Mutating a minibinder against a MerR-type protein

The target is an HTH merR-type domain-containing protein from Eubacteriales: MYKVSDVAELIGVEKTEIFEKMITHKALLDLNISKIDGVTYFDERGFEILKTLFSKNEDINQVDKIEVKPIKSISKFERERDILYDKVEILKNELYNLDSELELKDEMIQKFQEKLLEDVELLNKLQYQMMKKYVE

The starting design is an 82-residue minibinder: SSEFEELREIVKEAFREVGDYEEVKRLLLRAMRHHARQPGEALASTDDIREMKRILEKFVRSIDVIIEVIDEEDLEEALRRQ

Backbone model:
């Protein structure tokens, strides 16, 4: 079992980078972590997954690394944080609007499914009545 | 709901273990940026409207949890400086 500090030392990265992956790739890591008294531990497979993420993500997330470098001062950092919060708020609004559209489409699908079920039940009743009539 | 409590505890652990308050906020901003880009990829992987809704709800909730912990830690930091 490896603590966050152990993994950071073995891979050669900062603890902040390990915590970042625990958040961004939580679903990938969940089965290979345990938490004891608020401290996270990785098993051997969790460690190997993290090693793979750090060799892979440097190639894929080039845009993220470019943007990290512009932060120069505390006031500049706070401005960039506020810009990101604004973008997140815009995304939330888009998701609420899309959620409303999806809810409407879901209700339409549910109504069509109920109508189809009613039609099947009617057909079954008619088929039963026809069979009963012909046997008699 | 339990996966979001797990996320909350990861963020709280980061504040405890890193010790540098501003460095933790920087890593959380990077993680939120990563989450903000991912809905497009996840939505492209499915045609199921219900699955699309579930994916979007999880991303929004994850961002909300991170922001909630940041706000809690900002308050605690402000109280320490009094």
């Amino acid at each position: 079992m490896y603590k966050v500090s152990d993994v950071a030392e073995l891979i050669g990265v900062e603890k902040t980078e390990i915590f970042e992956k625990m958040i961004t790739h939580k679903a990938l890591l969940d089965l290979n972590i345990s938490k004891i008294d608020g401290v996270t531990y990785f098993d051997e497979r969790g460690f190997e997954i993290l090693k793979t993420l750090f060799s892979k993500n440097e190639d894929i997330n080039q845009v993220d690394k470019i943007e990290v470098k512009p932060i120069k001062s505390i006031s500049k950092f706070e401005r960039e944080r506020d810009i990101l919060y604004d973008k997140v708020e815009i995304l939330k609004n888009e998701l609420y609007n899309l959620d409303s559209e999806l809810e409407l489409k879901d209700e339409m699908i549910q109504k069509f499914q109920e109508k189809l079920l009613e039609d099947v039940e009617l057909l079954n009743k008619l088929q039963y009545q026809m069979m009963k009539k012909y046997v008699e | 709901s339990s996966e979001f409590e797990e996320l909350r505890e990861i963020v709280k652990e980061a504040f405890r273990e890193v010790g540098d308050y501003e460095e933790v906020k920087r890593l959380l901003l990077r993680a939120m940026r990563h989450h903000a880009r991912q809905p497009g990829e996840a939505l492209a992987s499915t045609d199921d409207i219900r699955e699309m809704k579930r994916i979007l709800e999880k991303f929004v909730r994850s961002i909300d949890v991170i922001i909630e912990v940041i706000d809690e830690e900002d308050l605690e930091e402000a109280l320490r400086r009094q």

The site has two parts. Binder helices 1 and 2 meet a patch around the target's F19 and I23, bordered by strand residues K35, V39 and T40. Binder helices 2 and 3 lie along a helical stretch of the target from F77 to D106, where leucines mix with charged residues.

All structures and outcomes here come from computer prediction, and none was measured at the bench. Each round mutates the best binder so far, called the reference, and mutations carry forward only if they improve on it.

Q: Round 1 tries E13Y/R26K, in helices 1 and 2. What happens?

A: The variant is a poorer predicted binder. In the reference, E13 lies against the target's F19, V39 and T40, forms a salt bridge with K35 and hydrogen bonds to T40, while binder R26 rests on target F77. The variant has no reliable placement. Tyrosine may be unable to replace glutamate's polar bonds, though either mutation could be responsible.

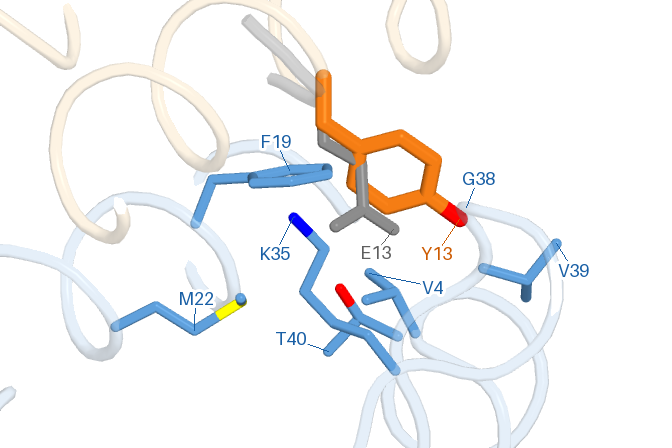
E13Y near target F19, K35 and T40, with the old side chain gray, the new one orange and target residues blue. Throughout, dashed lines are the polar contacts of just the one model drawn; the text goes by what most predictions agree on, which may be fewer bonds.

Q: How does E6R/A31E, in the same two helices, fare in round 2?

A: The modelled interface deteriorates sharply, leaving the binder's position uncertain. Binder E6 pairs with target K26, albeit near the like-charged D30, and binder A31 touches target I23. Arginine would face a lysine and glutamate would press a charge against a hydrophobic side chain, both plausible costs.

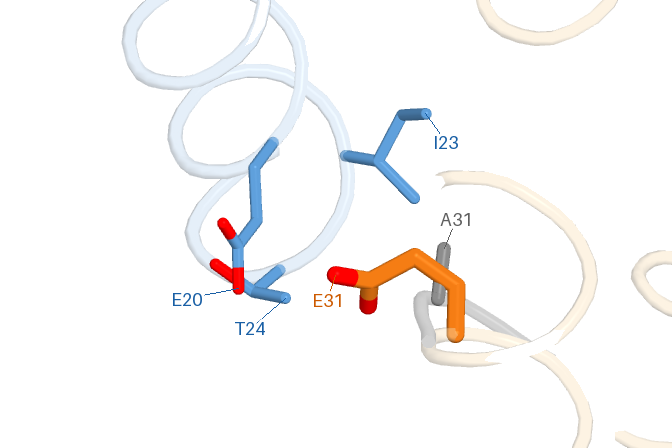
A31E beside target E20, I23 and T24.

Q: What does A14V/L29T do in round 3?

A: It makes the design far less likely to bind, by the model, and no dependable complex emerges. In the reference, A14 of helix 1 sits on target F19, and L29 of helix 2 nestles among target F77, R81 and L84. Valine may crowd the first spot, while the smaller, polar threonine may underfill the second.

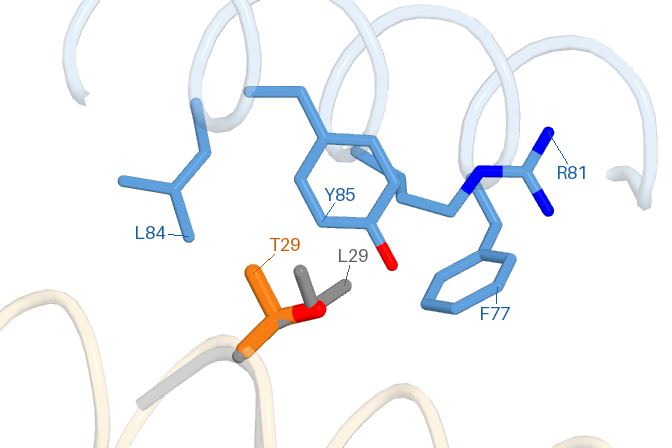
L29T with target F77, R81, L84 and Y85.

Q: Round 4 puts tyrosines in helices 2 and 3 with L27Y/I66Y. What follows?

A: The result is a much poorer predicted binder, with no trustworthy new contacts to inspect. Binder L27 normally leans on target T16 and F19, whereas binder I66 only grazes target I23. An aromatic ring could be too bulky at either position.

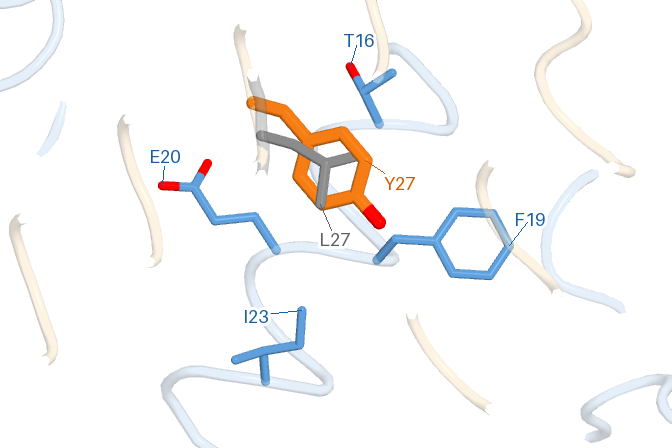
L27Y among target T16, F19, E20 and I23.

Q: What about E13K/L27I in round 5?

A: Binding becomes far less likely, by the model, and the binder cannot be placed with confidence. Lysine turns the salt bridge to target K35 into a potential repulsion. Isoleucine stays hydrophobic but branches closer to the backbone, which may fit target T16 and F19 less well.

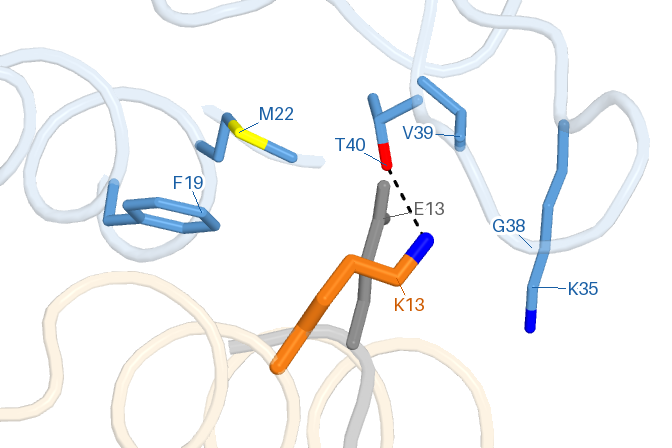
E13K near target F19, K35, V39 and T40.

Q: Round 6 changes helix 1 with L7K/A14I. How does it compare?

A: The modelled interface deteriorates badly, with no clear arrangement of the two chains. Binder L7 and A14 ordinarily cover target I23 and F19, respectively. Lysine brings charge to this hydrophobic patch, and isoleucine, like valine earlier, may need more room than position 14 offers.

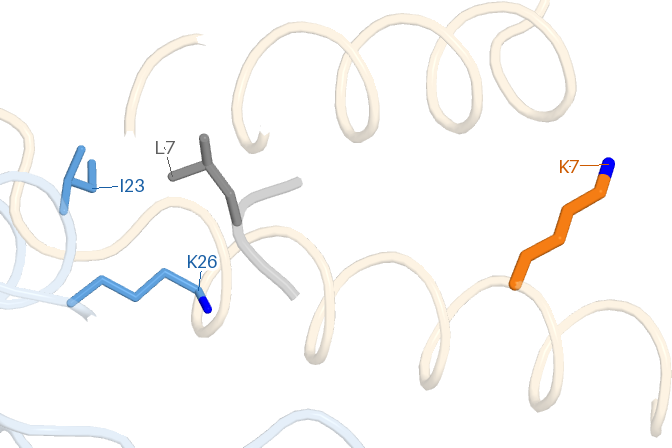
L7K near target I23 and K26, with the variant laid onto the reference pose.

Q: In round 7, what comes of R50E/K53Y in helix 3?

A: This design is less likely to bind, by the model. Binder R50 and K53 form salt bridges with target D106 and E103 in the reference. Neither replacement keeps a consistent contact, and the binder docks differently. Losing positive charge opposite this acidic stretch is a likely cause.

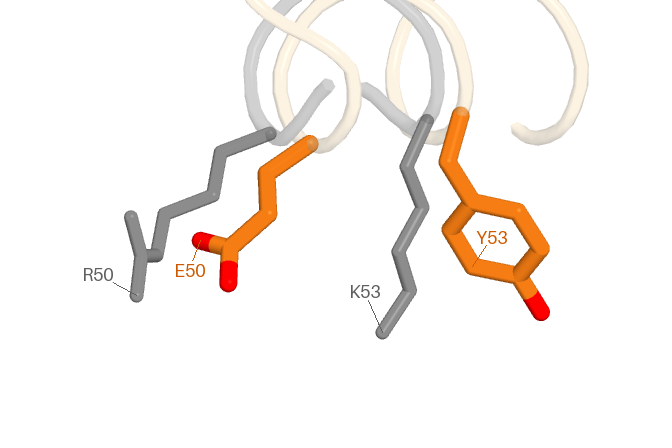
R50E/K53Y with the old binder laid onto the new pose and no target residue close enough to draw.

Q: Round 8 makes L27M/R37D, both in helix 2. What is the verdict?

A: The modelled interface improves, and this becomes the reference. M27 keeps leucine's contacts with target T16 and F19 and adds E20, perhaps because a flexible, unbranched chain fits where tyrosine and isoleucine may not. Position 37 swaps a salt bridge with target D64 for one with target K87.

Elsewhere, binder A36 reaches target K87, and binder L56 gains target L91 and E94. Two like-charge encounters disappear, binder K25 with target R81 and binder E57 with target D99, as does a hydrogen bond from binder H35 to the backbone of target I23. The credit belongs to the pair.

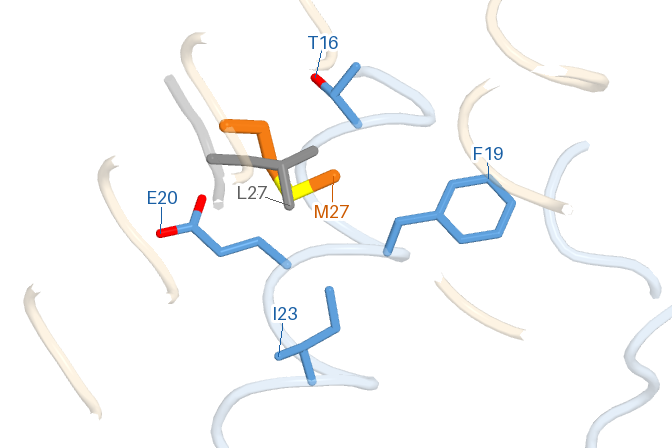
L27M among target T16, F19, E20 and I23.

Q: How does the new reference respond to E6I/E13L in round 9?

A: It becomes a far poorer predicted binder, without a credible docking position. Hydrophobic side chains in helix 1 can supply neither E6's salt bridge to target K26 nor E13's hydrogen bonds to target T40. This edge of the site seems to need polar partners.

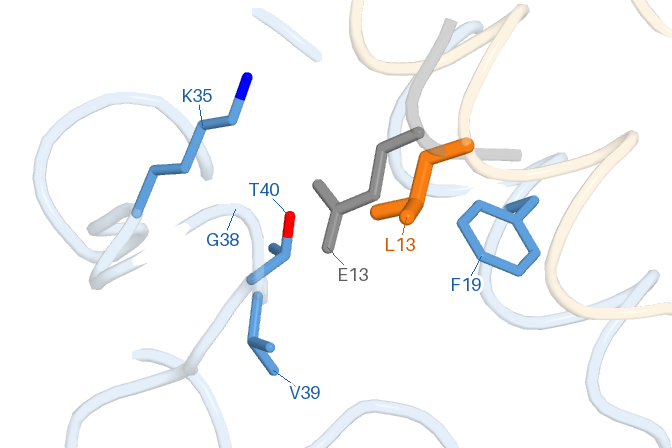
E13L beside target F19, K35, V39 and T40.

Q: Round 10 tries R50L/E57M in helix 3. What is the effect?

A: The modelled interface deteriorates severely, and the new contacts are uncertain. In the reference, R50 lies along target L102 and pairs with D106, while binder E57 touches target L95. Both replacements could offer hydrophobic contact, so the missing salt bridge is one suspect.

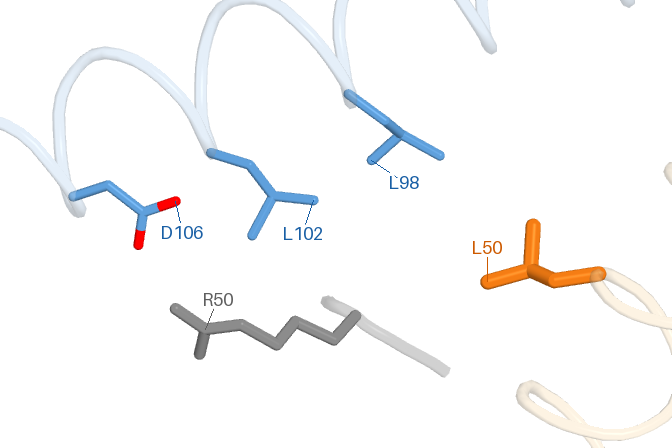
R50L near target L98, L102 and D106, with the variant laid onto the reference pose.

Q: Where does E3A/L29R lead in round 11?

A: To a poorer predicted binder. Position 3, early in helix 1, only brushes target K26 before and after. Binder L29 contacts target F77, E80, R81 and L84, but arginine finds no stable partner. The binder shifts, its K25 and R26 leaving target F77 and its M32 leaving target L84. Together with round 3, this suggests position 29 needs a hydrophobic residue.

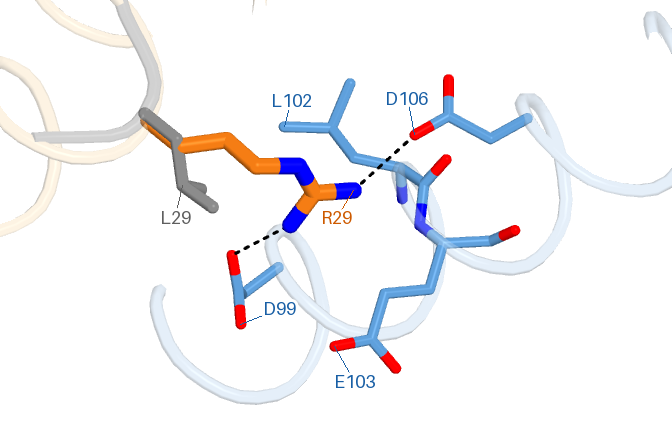
L29R with target D99, L102, E103 and D106, the old binder laid onto the new pose.

Q: Round 12 introduces I67L/D71P, late in helix 3. How does it do?

A: By the model, it is much less likely to bind, and its placement is unresolved. In the reference, I67 touches target Y85 and binder D71 has no regular partner on the target. Those contacts explain little, but proline may disrupt the binder's own helix.

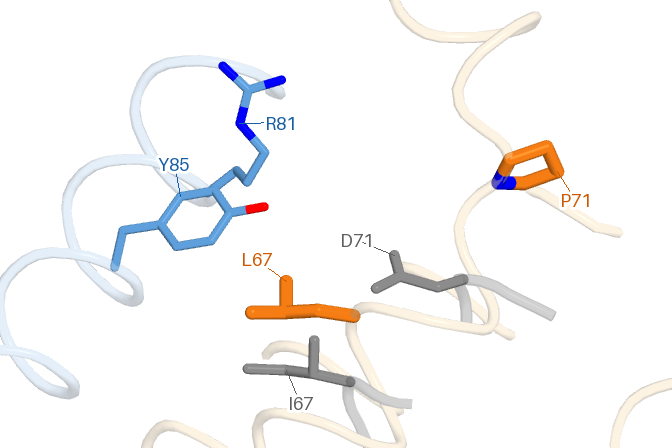
I67L/D71P with target R81 and Y85.

Q: And K53E/L56I, also in helix 3, in round 13?

A: The modelled interface deteriorates greatly. Binder K53 had touched target L102 and paired with D99, while binder L56 sat against target L91, E94 and L95. The binder now adopts another position, with E53 against target K87 and I56 just skimming target V88. Repulsion from target D99 and isoleucine's different shape could both contribute.

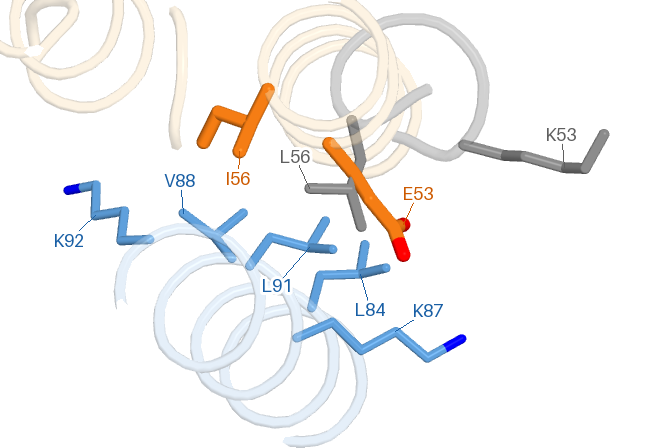
K53E/L56I near target K87, V88 and L91, with the old binder laid onto the new pose.

Q: Round 14 combines a reversion in helix 2 with a proline in helix 3, D37R/I49P. What results?

A: Predicted binding is about the same, so the reference stays. Position 37 loses its salt bridge to target K87, and P49 keeps target L102 but gives up E101 and K105. Among other shifts, binder R33 gains a salt bridge to target E80, which may compensate. The bridge from binder D37 appears dispensable here.

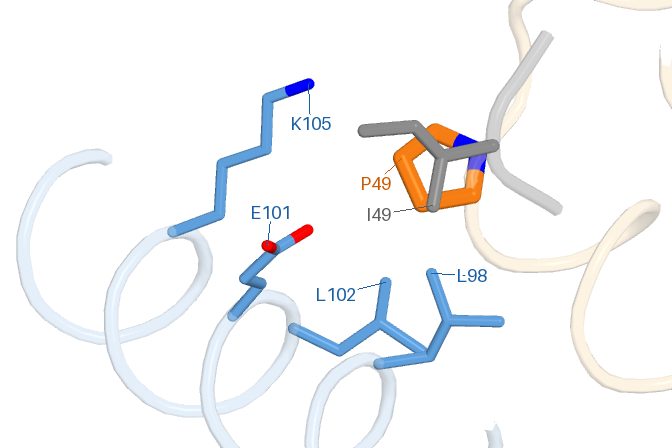
I49P beside target L98, E101, L102 and K105.

Q: What does round 15 show for M32Y/R50A, in helices 2 and 3?

A: The variant is less likely to bind, by the model. Position 32 loses target L84, position 50 loses target L102 and D106, and neither finds a lasting substitute. Binder I10, R26 and L56 also shed contacts. Tyrosine may fit poorly, and alanine lacks arginine's reach and charge.

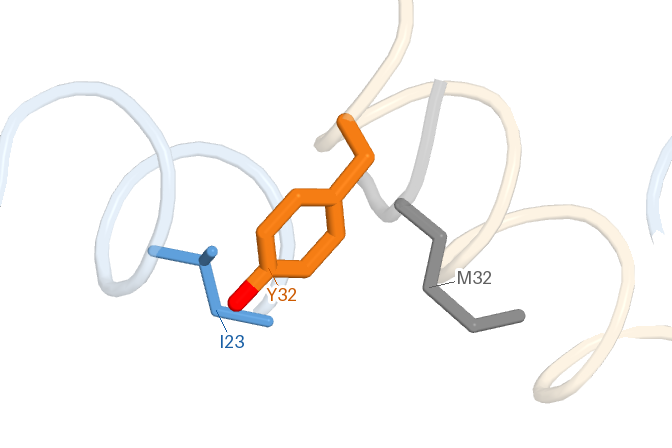
M32Y with target I23, the old binder laid onto the new pose.

Q: Round 16 tests R33I/V60L, again in helices 2 and 3. How does it turn out?

A: It gives a better predicted binder, which becomes the reference. Where R33 hardly reached target L84, I33 sits against target E80, L84 and K87. L60 keeps valine's contact with target K92 and adds L91. Binder D37 and P39 also settle against target K87 and L91, respectively.

There are losses too: binder K25 and I67 leave target F77 and Y85, and binder D64 drops its salt bridge to target K92. Fuller hydrophobic coverage probably outweighs these, though neither mutation is tested alone.

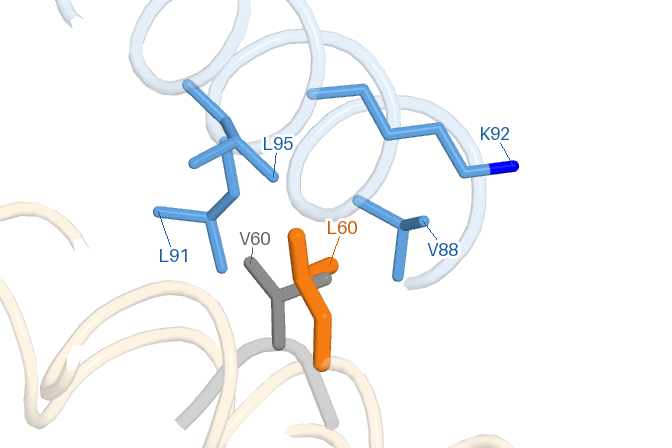
V60L among target V88, L91, K92 and L95.

Q: What happens with R26S/I49L in round 17?

A: The modelled interface holds roughly steady, and the mutations are not kept. In helix 2, serine retains only a trace of arginine's contact with target F77. In helix 3, L49 keeps target L102 and K105 but loses L98 and E101. These lost contacts seem to matter little.

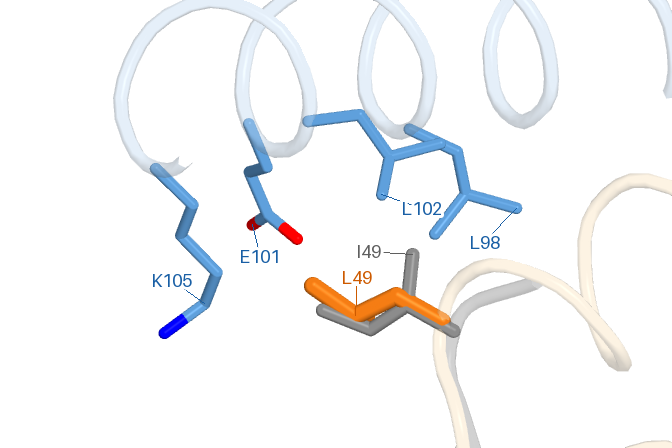
I49L beside target L98, E101, L102 and K105.

The best design overall comes from round 16. It carries L27M/R33I/R37D/V60L and is a far better predicted binder than the start, with a confidently modelled interface.

Its sequence is: SSEFEELREIVKEAFREVGDYEEVKRMLLRAMIHHADQPGEALASTDDIREMKRILEKFLRSIDVIIEVIDEEDLEEALRRQ

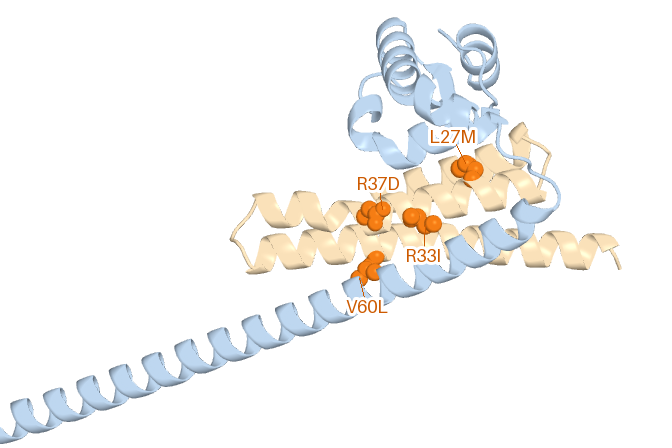
The whole final complex, with the target pale blue, the binder pale orange and side chains that differ from the start as orange spheres.

Because every round changes two residues, the preferences of single positions are inferences. Around the target's F19 and I23, the predictions favor a close hydrophobic fit: leucine at binder position 7, small alanines at 14 and 31, and flexible methionine at 27. At the rim they favor glutamates, with binder E6 facing target K26 and especially binder E13 facing target K35 and T40.

Along the target's stretch from F77 to L95, they favor nonaromatic hydrophobic side chains, as in the binder's L29, M32, I33, L56 and L60. Farther on, target D99 and D106 appear to want positive partners, supplied by binder K53 and R50. Binder positions 26, 37 and 49 look more forgiving.

The predictions argue against adding charge or aromatic bulk to the hydrophobic contacts, enlarging the two alanines, replacing binder E13, removing the positive charges at 50 and 53, or placing proline late in helix 3.